Tuning a nanobody against an acyl carrier protein

The target is an acyl carrier protein from Actinomycetes, possibly one domain of a longer chain: MNVHQATALFRRVLENPEVTAESDFFDAGGDSLLATRVLSAVARDHGVELTFEDFLLAPTPATLAGAVSAGAVSGGAVSGGAVPTGAVSGGAVSAGAVSDGAVSGGPR

The site is mostly helical, with hydrophobic side chains bordered by acidic ones. The starting nanobody is: QVQLVESGGGLVQAGGSLRLSCAASGFTISTVVVRWYRQAPGKEREWVAAIDGSGGRAYYADSVKGRFTISRDNAKNTVYLQMNSLKPEDTAVYYCNVMVLRGPLILLDYWGQGTQVTVSA

The predicted pose of the binder on its target:
Amino acid sequence: MNVHQATALFRRVLENPEVTAESDFFDAGGDSLLATRVLSAVARDHGVELTFEDFLLAPTPATLAGAVSAGAVSGGAVSGGAVPTGAVSGGAVSAGAVSDGAVSGGPR
Amino acid sequence: QVQLVESGGGLVQAGGSLRLSCAASGFTISTVVVRWYRQAPGKEREWVAAIDGSGGRAYYADSVKGRFTISRDNAKNTVYLQMNSLKPEDTAVYYCNVMVLRGPLILLDYWGQGTQVTVSA
């Protein structure tokens, strides 16, 4: 997923043509339901499964494109694997989130 | 009562540094993503940085990458934004934010009141 694809996805889901590569999804009119539509489209079209927490960490088209590309490099949609670009494996696990399971399967 | 309180803003010359704090009360910050935003007068609010609950993953907007560092001290229930190599275009009110899913469709959205950062040329 490149930045142009991510920007187009935001514009389509939010029905907001003013979205740019730096627009925050929630400031541009997003909510949890619309976020789910973005994450489902990413999974369908790019084979990368991101959590809601992952999306909060990467809330712009530019950062989403980076997160999806990092997930694709880790061997095709495994949310748990790190890949040796360094930035991809920047997955630390939240101490509290581990009990909630939000990051236990991720590339963190 | 859930509260987020930002502090540490002020006036600084270009090239200078400031450290902002976001102190949370009424909930435990270690279980949630914390995000920093900023809003300059007459402009839309923009996302700046985010950190996960453990502090192992931190992300930055391109405009601040390499200059700003987000970190957390869970013992103090506080998140920090270290801002180095400040530029006049960094002048804004800085806000911290937490979003929490409470059940599958309930999104709770908490904002602080903001702290002013002014960078003079």
């Amino acid at each position: 997923m490149n930045v142009h694809q991510a920007t187009a996805l935001f514009r389509r889901v939010l029905e907001n043509p003013e979205v740019t590569a730096e627009s925050d999804f929630f400031d541009a009119g997003g909510d949890s339901l619309l976020a789910t539509r973005v994450l489902s489209a990413v999974a369908r079209d790019h084979g990368v499964e991101l959590t809601f927490e992952d999306f909060l960490l990467a809330p712009t088209p530019a950062t989403l494109a980076g997160a999806v590309s990092a997930g694709a490099v880790s061997g095709g949609a495994v949310s748990g694997g790190a890949v040796p670009t360094g930035a991809v494996s920047g997955g630390a696990v939240s101490a509290g989130a581990v009990s909630d399971g939000a990051v236990s399967g991720g590339p963190r | 009562q859930v509260q987020l309180v930002e502090s540490g803003g002020g006036l600084v010359q270009a090239g200078g540094s400031l450290r902002l704090s976001c102190a949370a009360s009424g909930f435990t910050i270690s279980t949630v993503v914390v995000r920093w935003y900023r809003q300059a007068p007459g402009k839309e609010r923009e996302w700046v940085a985010a950190i996960d609950g453990s502090g192992g993953r931190a992300y930055y907007a391109d405009s601040v990458k390499g200059r700003f560092t987000i970190s957390r001290d869970n013992a103090k229930n506080t998140v920090y934004l270290q801002m180095n190599s400040l530029k006049p275009e960094d002048t804004a009110v800085y806000y911290c934010n937490v979003m929490v899913l409470r059940g599958p469709l309930i999104l709770l959205d908490y904002w602080g009141q903001g702290t002013q950062v002014t960078v003079s040329a």

Numbering runs sequentially along each chain, without an antibody scheme. All structures and effects on binding are a prediction model's plausible guesses, and none has been measured.

At the start, the binder's CDR loops cover target Phe26, Phe52, Leu56 and Leu57, while binder Arg35, Arg45 and Arg57 pair with target Asp24, Asp27 and Asp54, respectively. Each candidate mutates the template, meaning the best binder so far, and is compared with it.

Problem: Binder Ile51 in CDR2 grazes target Leu57, and Leu101 in CDR3 rests against target Phe52. What does p.Ile51Lys + p.Leu101Ile do?

Solution: Predicted affinity falls. The pose shifts, but both contacts survive, so they do not explain the loss, and neither mutation can be singled out.

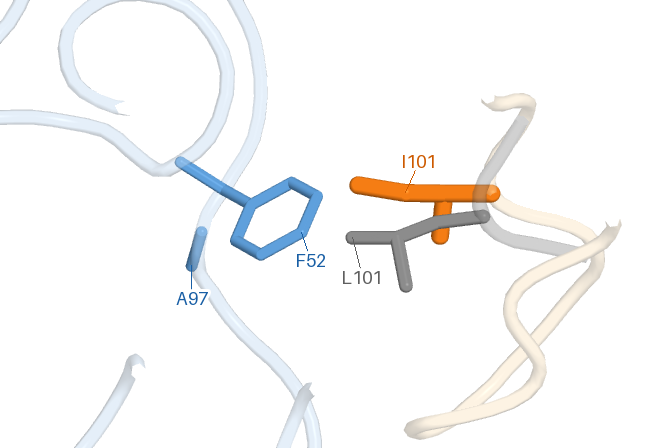
Mutation p.Leu101Ile is shown with the old side chain gray, the new one orange, and target Phe52 and Ala97 blue. Throughout, dashed lines are the polar contacts of just the one model drawn; some don't hold up in repeat predictions, and the text doesn't count them.

Problem: Binder Gly56 in CDR2 has no stable contact, while Met99 in CDR3 lies against target Phe26 and Leu56. How does p.Gly56Val + p.Met99Ile fare?

Solution: The pair is expected to hurt. Ile99 keeps only target Leu56, and binder Leu107 also loses target Phe26. Branched isoleucine may lack methionine's reach, though Val56 could contribute.

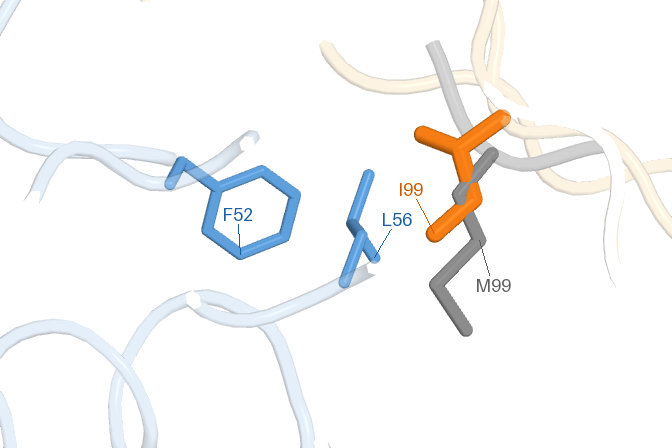
Mutation p.Met99Ile appears with target Phe52 and Leu56.

Problem: Binder Leu101 touches target Phe52. What happens when p.Leu101Phe makes it aromatic?

Solution: The change is predicted to be deleterious. Phe101 holds no lasting contact, binder Arg35 loses its salt bridge, and binder Leu107 leaves target Phe26. The ring probably fits poorly and displaces the nanobody.

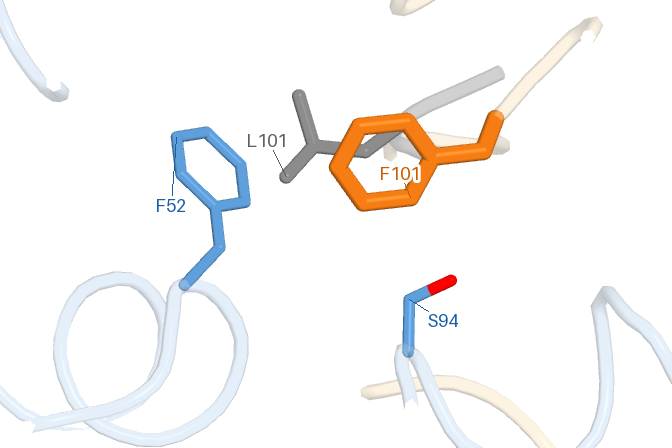
Mutation p.Leu101Phe appears with target Phe52 and Ser94.

Problem: Binder Gly53 in CDR2 has no consistent partner. What follows from p.Gly53Glu?

Solution: Predicted affinity rises, and this becomes the template. The nanobody adopts a different pose, with its Glu53 near the target's own Glu53. Like charges should repel, so this contact does not explain the gain, which may come from the repositioning.

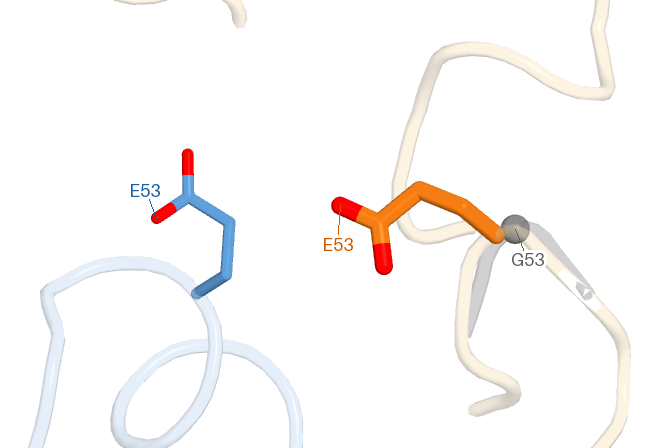
Mutation p.Gly53Glu is drawn with target Glu53.

Problem: Binder Pro104 in CDR3 brushes target Ser32. Does p.Pro104Gly matter?

Solution: It is predicted to be neutral and is not kept. Gly104 loses the light contact, which was presumably worth little.

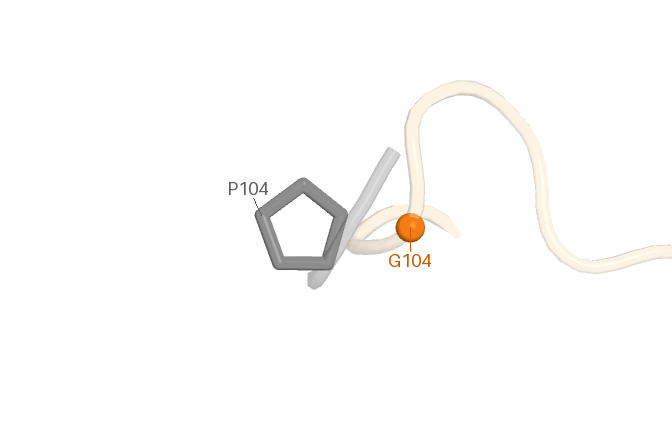
Mutation p.Pro104Gly has no target residue near enough to draw.

Problem: Binder Arg57 in CDR2 forms a salt bridge with target Asp54. What is the effect of p.Arg57Gln?

Solution: By the model, this candidate is less likely to bind. Gln57 only skims target Leu57 and Val83. Binder Tyr59 gains target Thr63, apparently too little to replace the charge pair.

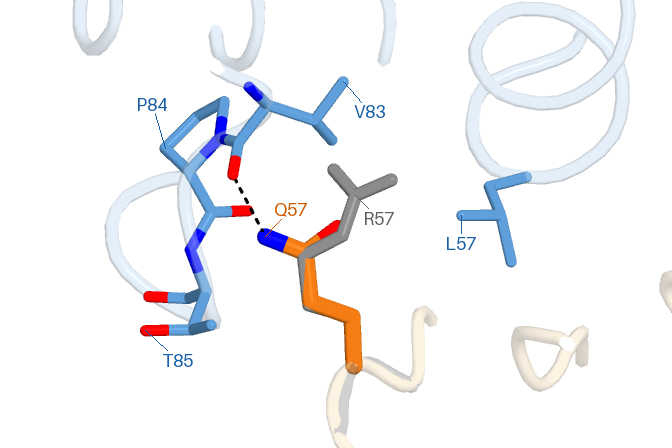
Mutation p.Arg57Gln appears with target Leu57 and Val83.

Problem: In CDR2, binder Ile51 lightly touches target Leu57, and Gly55 has no regular contact. What about p.Ile51Val + p.Gly55Lys?

Solution: Predicted affinity falls sharply, and the nanobody cannot be placed reliably. The turn may need glycine's backbone freedom, but this pair does not isolate the cause.

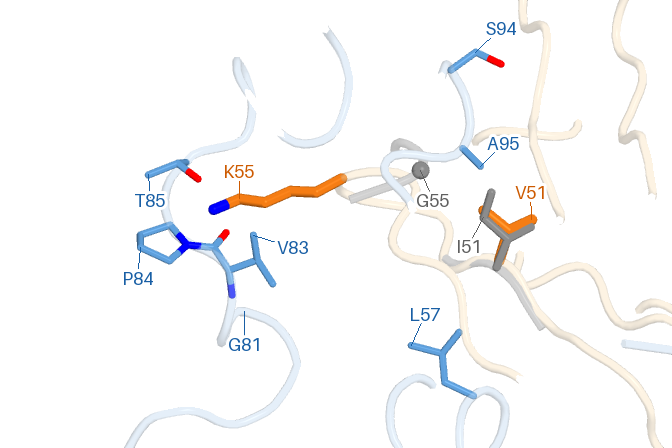
Mutations p.Ile51Val + p.Gly55Lys are overlaid on the template's pose near target Leu57, Gly81 and Val83.

Problem: Binder Gly103 in CDR3 makes no persistent contact. How does p.Gly103Pro compare?

Solution: It is expected to help and joins the template. Pro103 also lacks a partner, but binder Leu105 gains a backbone hydrogen bond to target Ser32. Proline likely stiffens the loop in a shape that presents this nearby residue.

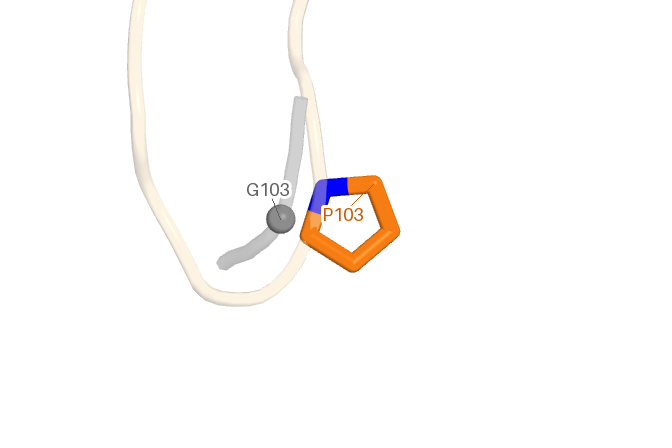
Mutation p.Gly103Pro is shown with no target residue nearby.

Problem: Binder Asp52 in CDR2 sits against target Leu57. What comes of removing its charge with p.Asp52Asn?

Solution: Predicted affinity is about level, so the template stays. Asn52 keeps the contact, which seems not to require a charge, and the two chains' Glu53 side chains come close again.

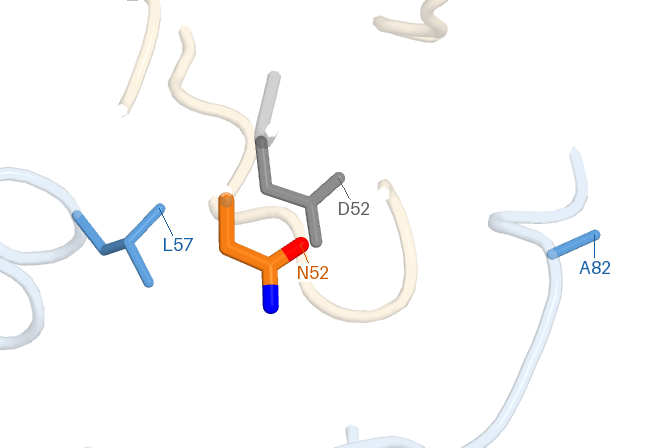
Mutation p.Asp52Asn appears with target Leu57 and Ala82.

Problem: Binder Val100 in CDR3 has no firm target contact. What does p.Val100Ile change?

Solution: The prediction is neutral, and valine stays. Ile100 finds no partner either, so its extra carbon probably adds nothing to the interface.

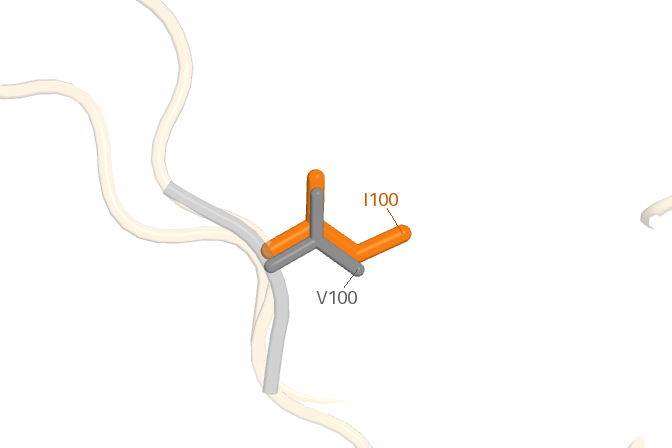
Mutation p.Val100Ile is drawn without neighbouring target residues.

Problem: Binder Ala50 in CDR2 meets target Leu57. Binder Leu105 in CDR3 lies on target Ser32 and Leu33, with a backbone hydrogen bond to the serine. How does p.Ala50Ile + p.Leu105Ile do?

Solution: It is expected to hurt badly, and no dependable pose emerges. Ile50 might crowd target Leu57, or branching at 105 might distort the loop.

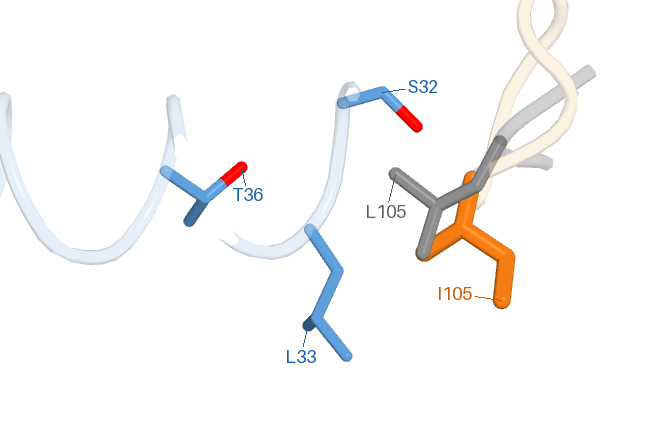
Mutation p.Leu105Ile appears with target Ser32, Leu33 and Thr36.

Problem: Binder Arg35 in CDR1 pairs with target Asp24 and leans on target Leu56. What results from p.Arg35Phe?

Solution: The mutation is predicted to be strongly deleterious, leaving the binding geometry uncertain. Phenylalanine offers hydrophobic surface but no charge to balance the aspartate, a likely cause.

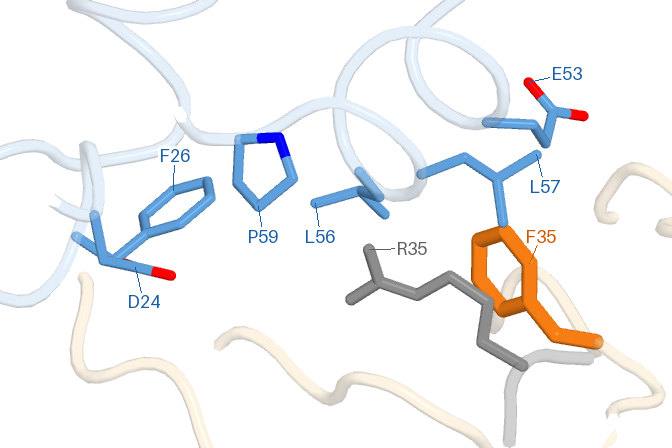
Mutation p.Arg35Phe is shown with target Asp24, Phe26 and Leu56.

Problem: Binder Val33 in CDR1 nestles among target Glu53, Leu56 and Leu57. What does the polar substitution p.Val33Asn do?

Solution: Binding becomes less likely, by the model. Asn33 hydrogen bonds to target Glu53 and retains target Leu57 but loses target Leu56. The new bond apparently does not repay the lost hydrophobic packing.

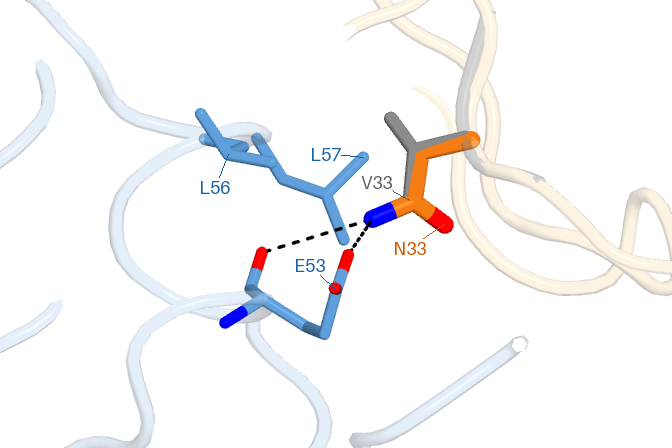
Mutation p.Val33Asn appears with target Glu53, Leu56 and Leu57.

Problem: Binder Arg57 now touches target Leu57 and Ala82 while bridging to target Asp54. How does p.Arg57His fare?

Solution: Predicted affinity falls steeply, with no trustworthy pose. Histidine is shorter and mostly uncharged, so it probably cannot maintain the bridge.

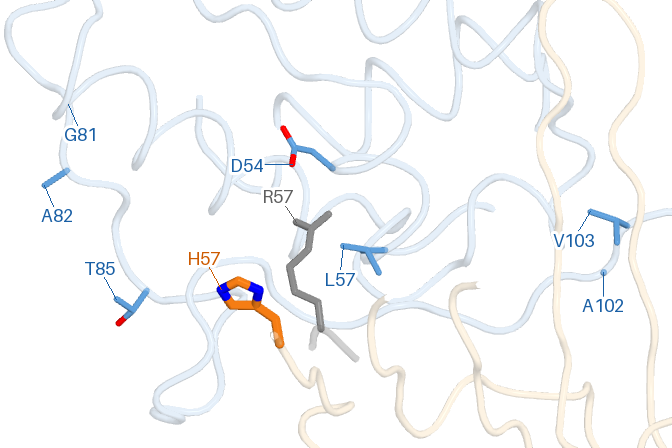
Mutation p.Arg57His is drawn with target Asp54, Leu57 and Ala82.

Problem: Binder Val33 contacts target Glu53, Leu56 and Leu57, and binder Arg57 pairs with target Asp54. What follows from p.Val33Pro + p.Arg57Ala?

Solution: The model finds this candidate far less likely to bind and settles on no clear placement. Losing the salt bridge would fit the other substitutions at 57, although proline may also disturb CDR1.

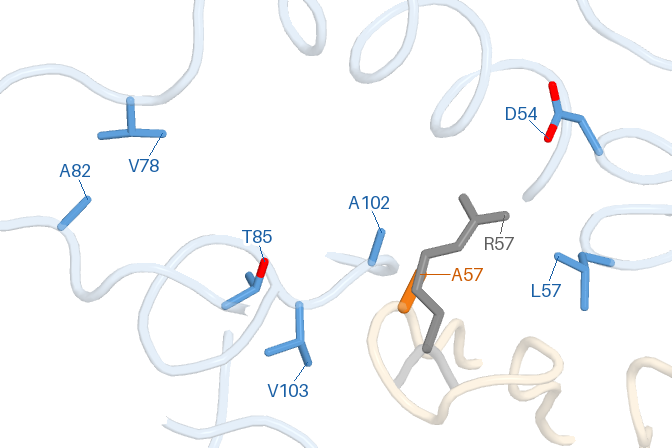
Mutation p.Arg57Ala appears with target Asp54, Leu57 and Ala82.

Problem: Binder Leu105 covers target Ser32 and Leu33 and makes a backbone hydrogen bond to the former. What about p.Leu105Phe?

Solution: This is expected to hurt. Phe105 keeps the hydrogen bond and target Leu33 but no longer fits against target Ser32, suggesting that a flat ring suits this surface less well.

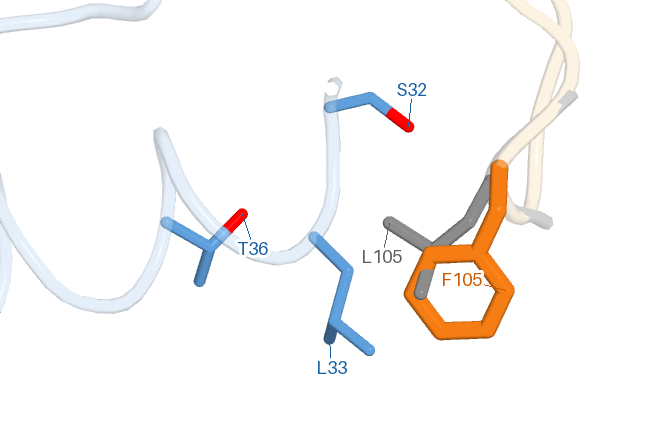
Mutation p.Leu105Phe is shown with target Ser32, Leu33 and Thr36.

Problem: Binder Gly55 in CDR2 has no stable partner. What does p.Gly55Arg do?

Solution: A large fall in affinity is predicted, and the pose is unresolved. Both candidates with a long, positive side chain here behave alike, perhaps because the turn needs glycine or tolerates neither bulk nor charge.

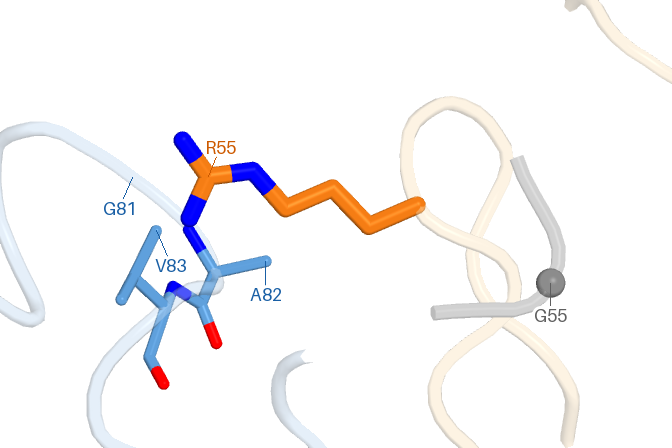
Mutation p.Gly55Arg is overlaid on the template's pose near target Gly81, Ala82 and Val83.

Problem: Binder Asp52 touches target Leu57, while binder Pro104 now has no regular contact. What is the effect of p.Asp52Asn + p.Pro104Gly?

Solution: The pair is predicted to be beneficial, and both enter the template. Asn52 keeps its contact, Gly104 has none, and binder Leu107 gains target Ser32. Each mutation alone looked neutral, although Gly104 was tried before Pro103 was present. The two may cooperate, or glycine may let CDR3 settle beside the new proline.

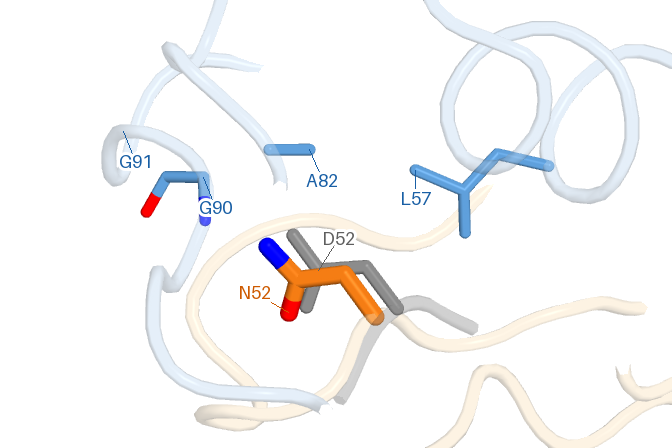
Mutation p.Asp52Asn is drawn with target Leu57, Ala82, Gly90 and Gly91.

Problem: Binder Arg57 bridges to target Asp54 and rests on target Leu57. How does p.Arg57Pro compare?

Solution: It is expected to hurt greatly. Pro57 holds neither contact, and binder Tyr59 loses target Thr63. The missing charge is again a likely cause, possibly compounded by backbone strain.

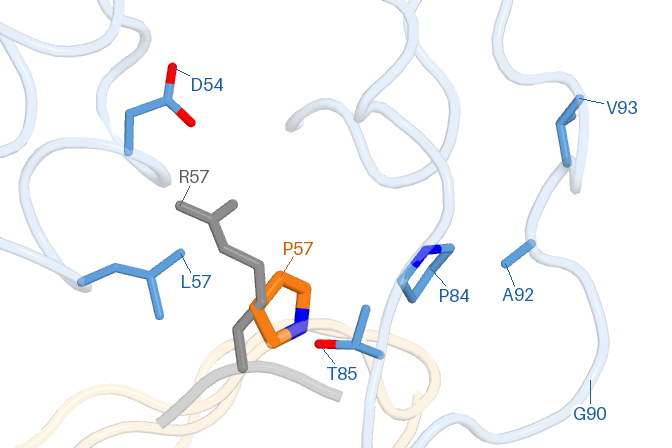
Mutation p.Arg57Pro appears with target Asp54 and Leu57.

The best design carries p.Asp52Asn + p.Gly53Glu + p.Gly103Pro + p.Pro104Gly. By the model, it is far more likely to bind than the starting nanobody, and its interface is confidently predicted. Its sequence is: QVQLVESGGGLVQAGGSLRLSCAASGFTISTVVVRWYRQAPGKEREWVAAINESGGRAYYADSVKGRFTISRDNAKNTVYLQMNSLKPEDTAVYYCNVMVLRPGLILLDYWGQGTQVTVSA

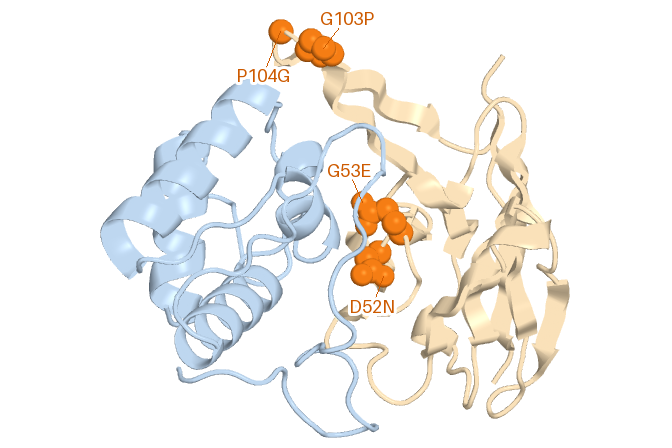
The whole complex shows the target in pale blue, the binder in pale orange and the mutated side chains as orange spheres.

The predictions favor a binder that meets the site's acidic border with arginines, especially binder Arg35 at target Asp24 and binder Arg57 at target Asp54. The binder's framework residues Tyr37, Arg45 and Trp47 add contacts, though they were never varied. For the hydrophobic centre, the predictions favor aliphatic side chains of the appropriate shape: binder Val33 at target Leu56 and Leu57, and binder Met99, Leu101 and Leu107 around target Phe26 and Phe52. Binder Leu105 suits target Ser32 and Leu33.

The predicted gains seem to come from adjusting pose and loop shape around these contacts, through binder Glu53, Pro103 and the Asn52 and Gly104 pair. The model disfavors replacing binder Arg35 or Arg57, phenylalanine at 101 or 105, asparagine at 33, and long, positive side chains at 55.